Designing a minibinder against a fungal fucose-specific lectin

The target was a fucose-specific lectin from the leotiomyceta group of fungi, and the sequence used may represent just one domain of the protein. Its site was a surface of strands and connecting loops, lying toward the C-terminal end of the chain.

Target sequence: MVNLTDSSGEIIVSNLDDWYRIVLADGSELGFGDAYPSKQNVDRTLIKIVPAGQGLVFRYQRTDGGDRLSQGWPIGDKGWLRGKHVKPDGTEVVKNLSLSWEPTKLALYESNDNYGFVAQQLPGNRVALYAYDRHGSVLGLAVTPDKTVIGYASKYATSLDVSFVKTGSHFKGHF

The starting binder had 80 residues: QKASLKKISDKNFIVYIDGKERYKAILTAITLNNIAVFLLIDKDGDKAPGYLLYSPEGKLILSILKENGEISDYEVTKIQ

Backbone model:
């Protein structure tokens, strides 16, 4: 079984303590949109492409039993991505990263909606990231001029080319 | 199966499949990697997303995501 790798060449692992920035080839990141929803807000917060260093952090979760200790993300297997969302009062909430149904835009969900992702390994410890829609179809991902991320369907669909950059995983005491 | 598109206005098209009008199409976005995104509307008013993109071989493809999740791909022979 071959596992997807993070930017340092280590496997992307399912556990509660390993968080990653999701970084595009140009150094931009998946992040939080302009509008923070109100207190009774919608169950969805739109993902935007944001400048380097301004992105959210995400963790991978296996679908077969939740957070097994340090188990990898096998190439071609569905995985869940959870995003850390910090409210204005400083409270941290973990939300599901998923495509919405209509329109098919990438967002963080407060609810249990969670269609999942699949990826292929690319050279340079990058991954080709695809997303499931509500029917279980695997969709390509593309960026619109307003910096949203959409799913699109085609047998010729292409991935979003990203690196998973582990946060807090820098070599301790060796900088 | 083959498709063609007829431009009616900046955002409005007609999609023909095998020479027969099949959908009205509204252009809703063009992605940074040049995928044109359409809302397709058939004669009964049923809606489906459509995507116009190039295949790896350079062919222009209209891909349609059906309500049941099935993806149909058509080579586009012309846009007029």
């Amino acid at each position: 079984m071959v596992n997807l790798t993070d930017s340092s060449g280590e496997i992307i692992v399912s556990n509660l303590d390993d968080w990653y920035r999701i970084v595009l080839a140009d150094g931009s990141e998946l992040g939080f949109g302009d509008a923070y929803p109100s207190k009774q807000n919608v169950d969805r917060t739109l993902i935007k492409i944001v400048p380097a260093g301004q992105g959210l952090v995400f963790r991978y979760q296996r679908t077969d039993g939740g957070d097994r200790l340090s188990q990898g993300w096998p190439i071609g297997d569905k995985g869940w991505l959870r995003g850390k969302h910090v409210k204005p009062d400083g409270t941290e909430v973990v939300k599901n990263l998923s495509l919405s149904w209509e329109p098919t835009k990438l967002a963080l969900y407060e609810s249990n909606d969670n269609y999942g992702f699949v990826a292929q390994q690319l050279p340079g410890n990058r991954v080709a990231l695809y997303a499931y829609d509500r029917h279980g179809s695997v969709l390509g991902l593309a960026v619109t001029p307003d910096k949203t991320v959409i799913g699109y369907a085609s047998k010729y669909a292409t991935s979003l080319d990203v690196s998973f950059v582990k946060t807090g995983s820098h070599f301790k005491g060796h900088f | 199966q083959k498709a063609s598109l007829k431009k009616i206005s900046d955002k409005n098209f007609i999609v023909y499949i095998d020479g027969k009008e099949r959908y009205k199409a509204i252009l809703t976005a063009i992605t940074l990697n040049n995928i044109a995104v359409f809302l397709l509307i058939d004669k009964d008013g049923d809606k489906a997303p459509g995507y116009l993109l190039y295949s790896p071989e350079g062919k222009l493809i209209l891909s349609i995501l059906k309500e049941n999740g099935e993806i149909s791909d058509y080579e586009v022979t012309k846009i007029q």

The structures and binding effects described here came from computer prediction, and none was measured.

In the starting model, the binder's T31 and L32 met the target strand and loop at A142–P145, with T31 also reaching I150. Binder strands carrying I35, Y51, L53, S63, L65 and their neighbors covered target Y152–Y156, while the binder's E67 reached target R134 and H135. Each variant was compared with the parent sequence, meaning the best design up to that point, and every substitution was in the binder.

L32→Q was predicted to diminish binding. This loop leucine made a backbone-to-backbone hydrogen bond with target V143 and lay against V143, T144 and P145. Glutamine kept the hydrogen bond and the V143 contact but let go of T144 and P145. Its polar amide was probably a poorer cover for this largely nonpolar patch, and the substitution was dropped.

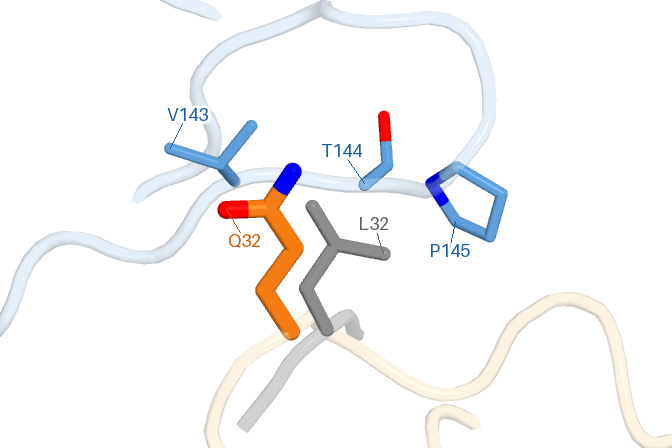
L32→Q beside target V143, T144 and P145, with the old side chain in gray, the new one in orange and target residues in blue. Here and below, any dashes link polar atoms that lie close in one sampled model; the text goes by what most predictions agree on, which may be fewer bonds.

With L53→Y, predicted affinity fell. Leucine on strand 5 had rested against target S154 and Y156. Tyrosine hydrogen-bonded to S154 but lost Y156, while the binder's I61 also left Y156 and its S63 lost both its hydrogen bond and its packing with S154. The large ring seems to have disrupted a well-fitted cluster, and new hydrogen bonds from binder Y51 to target T104 and the G151 backbone did not compensate.

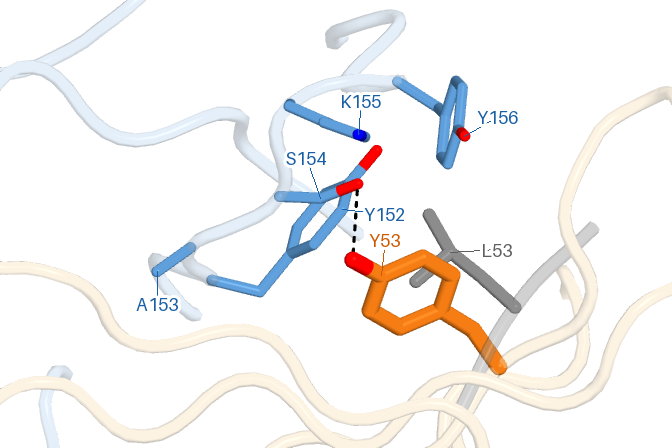
L53→Y with the target stretch from Y152 to Y156.

L65→T was predicted to be harmful. The leucine on strand 6 had packed against target A153, which threonine only grazed. Alanine offers just a methyl group, so its partner probably needed the reach and nonpolar surface of the longer side chain.

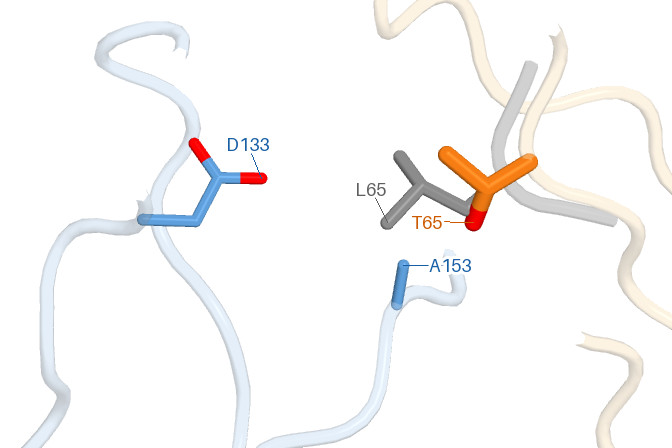
L65→T near target D133 and A153.

The substitution I71→V was predicted to be neutral. Isoleucine on strand 7 touched target A153 and S154, and valine, one carbon smaller, retained only A153. The S154 contact apparently contributed little, but with nothing gained, the parent sequence stood.

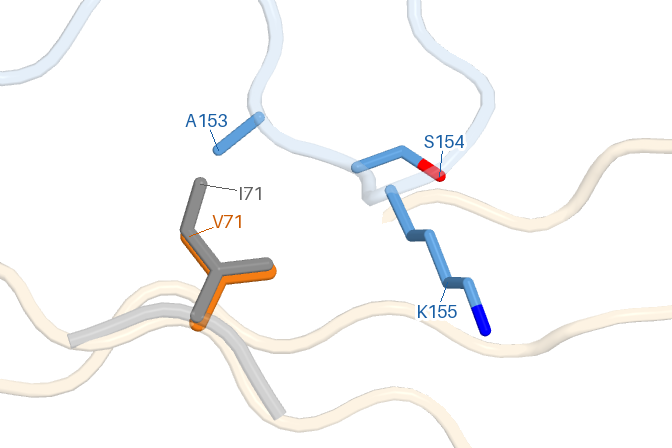
I71→V alongside target A153, S154 and K155.

L53→R was expected to reduce affinity sharply. Arginine stayed against target Y156 and hydrogen-bonded to its backbone, but gave up leucine's contact with S154. Binder Y51 also gained packing and a hydrogen bond at target G151. As with tyrosine, extra hydrogen bonds did not rescue the variant, which suggested that position 53 suited a compact, nonpolar side chain.

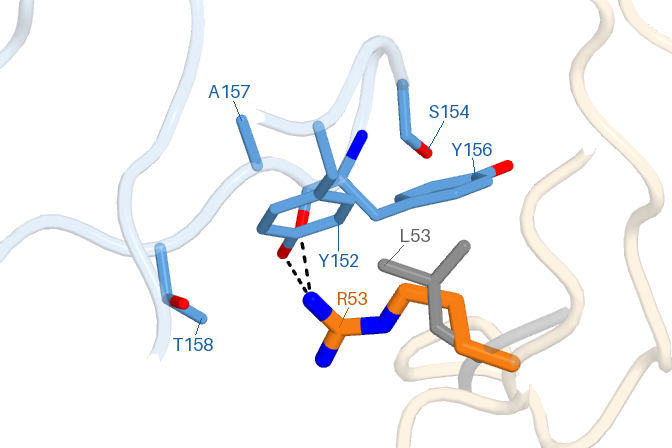
L53→R among target Y152, S154, Y156, A157 and T158.

Predicted affinity dropped steeply with T31→N. Threonine on strand 3 had nestled against target A142 and I150. With asparagine, the binder could not be placed reliably on the target, so there were no new contacts to interpret. Threonine has a methyl group and a branched shape that favors strands, and losing either could plausibly have mattered.

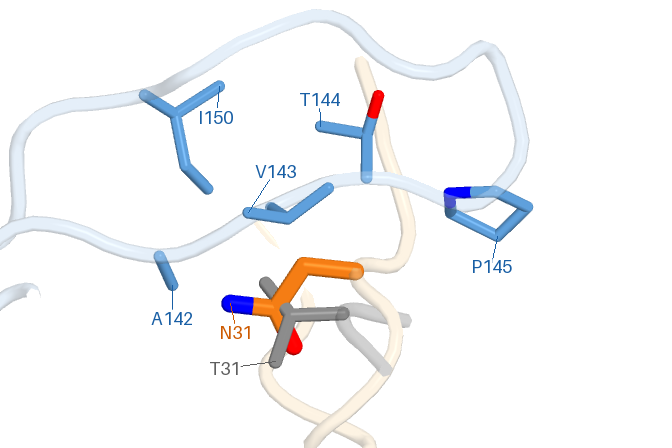
T31→N with target A142–P145 and I150.

I41→T was predicted to be harmless. Neither side chain at this strand 4 position made lasting contact with the target, consistent with the lack of effect. The isoleucine was retained.

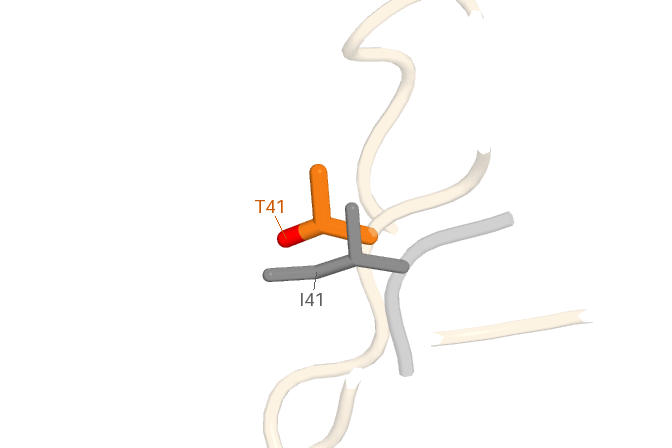
I41→T, with no target residue near enough to be shown.

For D73→R, the prediction was strongly deleterious. Aspartate on strand 7 had lain against target K155, and arginine put a positive charge next to that positive lysine. Binder L32 also lost target T144 and P145, and binder L53 lost Y156, although Y51 and S63 picked up contacts with target G151 and A153. Charge repulsion may have shifted the binder enough to loosen distant parts of the interface.

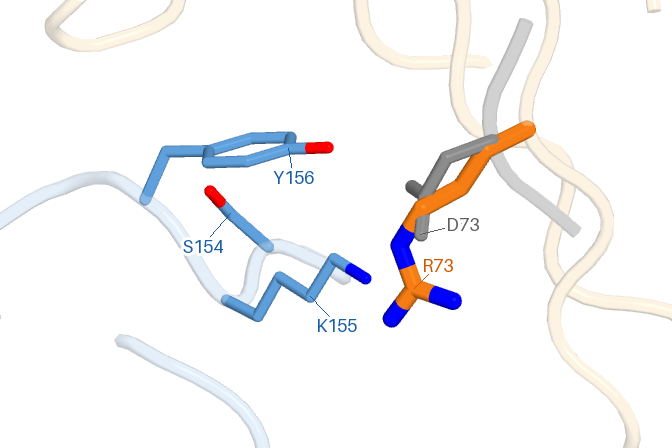
D73→R next to target S154, K155 and Y156.

P49→F was predicted to boost binding. Proline on strand 5 had made no consistent contact with the target, whereas phenylalanine reached W101, T104, K105 and L106. Binder L65 moved from target A153 to W101, E67 also met W101, and Y51 hydrogen-bonded to the target's G151 backbone. The aromatic ring probably helped by covering a previously unused surface, and removing proline may also have suited the strand. This variant became the parent sequence.

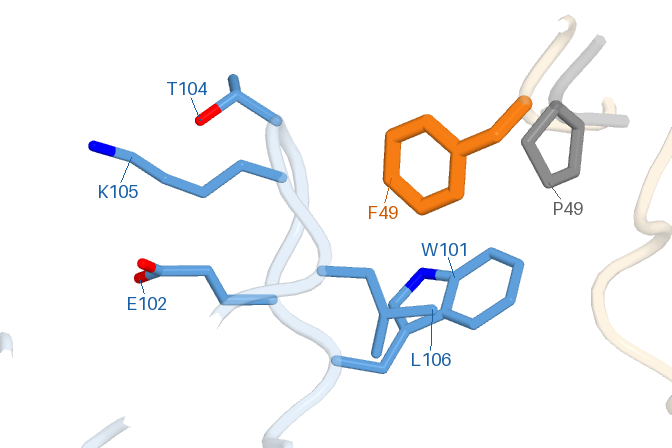
P49→F with target W101, E102, T104, K105 and L106.

On that background, A29→L was expected to enhance affinity. Alanine on strand 3 had only brushed target T144, and leucine was long enough to pack against it. Binder T28 gained target T104, F49 gained P103, and L65 recovered A153. Closer packing appeared to outweigh the loss of the Y51 hydrogen bond to G151 and of the salt bridge between binder E67 and target R134. The parent sequence now carried P49→F + A29→L.

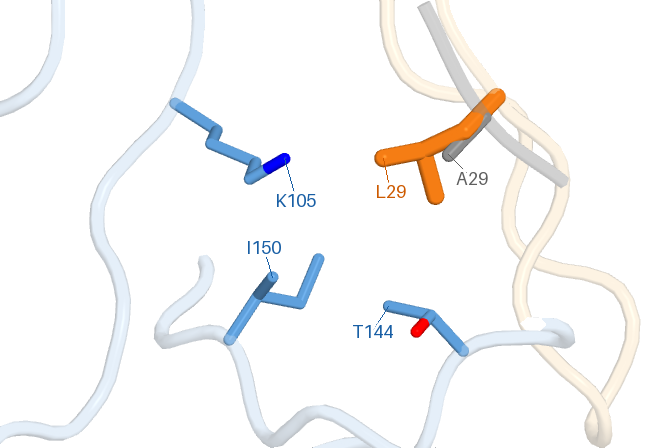
A29→L near target K105, T144 and I150.

P56→E left predicted affinity essentially unchanged. The loop proline had touched target Y156, while glutamate found no stable partner. That contact seemed dispensable, perhaps because binder L53, S55 and I61 also bordered the tyrosine. The substitution was not kept.

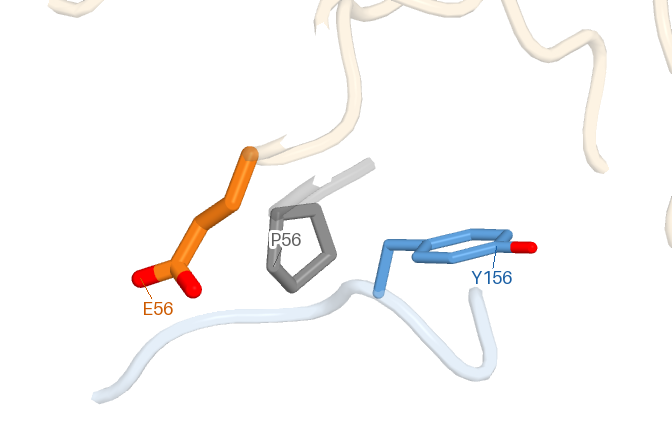
P56→E beside target Y156.

N68→P was predicted to be deleterious. Proline packed against target H135, which the loop asparagine had scarcely reached. Binder E67 also packed on H135 and regained its salt bridge with R134, and the backbone of binder G69 hydrogen-bonded to target S137. However, E67 lost its backbone hydrogen bond to H135, and F49 lost P103. Proline may have constrained the loop unfavorably, but this mixture of gains and losses did not clearly explain the result.

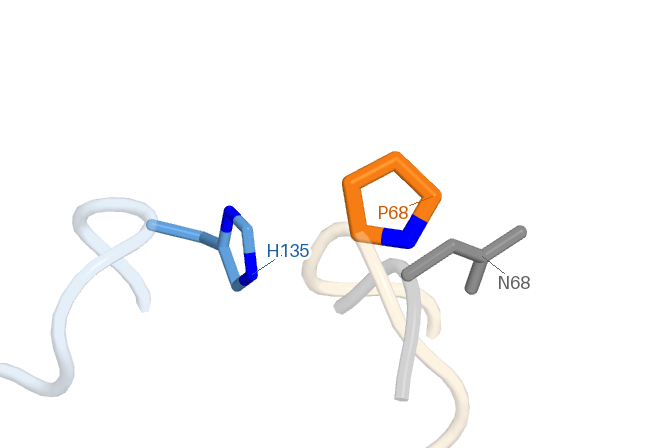
N68→P next to target H135.

Predicted affinity held steady with L32→M. Methionine reproduced leucine's backbone hydrogen bond with target V143 and its packing across V143, T144 and P145. Set beside the earlier glutamine result, this suggested that nonpolar coverage mattered more than exact shape. Leucine stayed in the parent sequence.

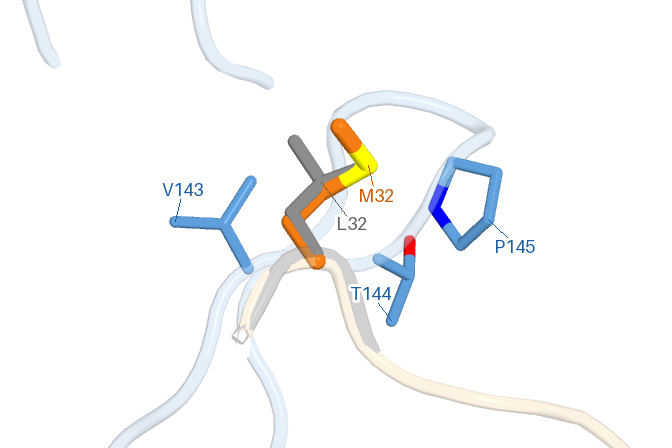
L32→M against target V143, T144 and P145.

E67→L was predicted to be neutral. Like glutamate, leucine lay against target W101 and hydrogen-bonded through its backbone to H135, and it added a backbone hydrogen bond to R134. The parent sequence already lacked the salt bridge, so the negative charge probably had little to contribute. The variant was not adopted.

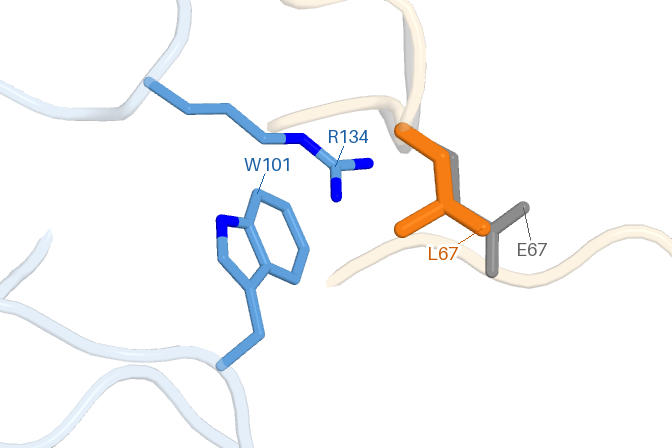
E67→L with target W101 and R134.

I30→M had no appreciable effect on predicted binding. Both side chains at this strand 3 position only skimmed target P145, so the interface was much the same and the parent sequence was retained.

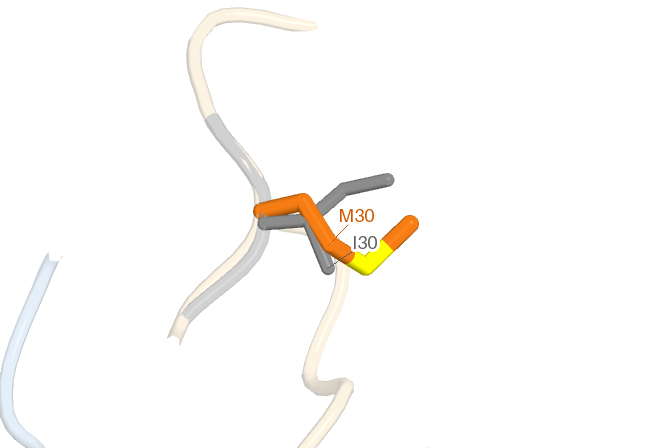
I30→M, with no target residue close enough to appear.

The best design overall was P49→F + A29→L. Its predicted binding was far better than that of the starting design, and its interface was modelled with confidence.

Final sequence: QKASLKKISDKNFIVYIDGKERYKAILTLITLNNIAVFLLIDKDGDKAFGYLLYSPEGKLILSILKENGEISDYEVTKIQ

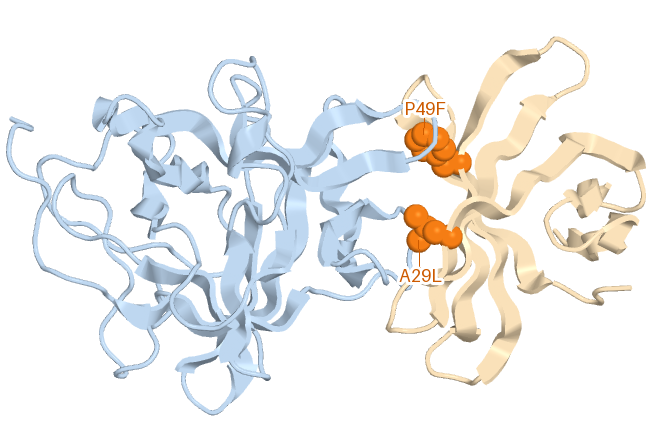
The whole final complex, with the target in pale blue, the binder in pale orange and the side chains that differ from the start as orange spheres.

Overall, the predictions favored broad nonpolar coverage of this target. On the binder, that meant an aromatic ring at position 49 against target W101 and P103–K105, leucine at 29 against T144, threonine at 31 against A142 and I150, and leucine or methionine at 32 over V143–P145. Along target Y152–Y156, they favored leucine at binder positions 53 and 65, and aspartate at 73, which in the final model hydrogen-bonded to the K155 backbone. Binder I35, Y51, S55, I61 and S63 also lined this stretch but were never substituted. Positions 30, 41, 56, 67 and 71 each tolerated the one alternative tried.

The predictions argued against polar amides at binder positions 31 and 32, bulky or charged side chains at 53, a short polar one at 65, proline at 68, and a positive charge facing target K155. They also gave little reason to trade existing packing for extra hydrogen bonds or a salt bridge.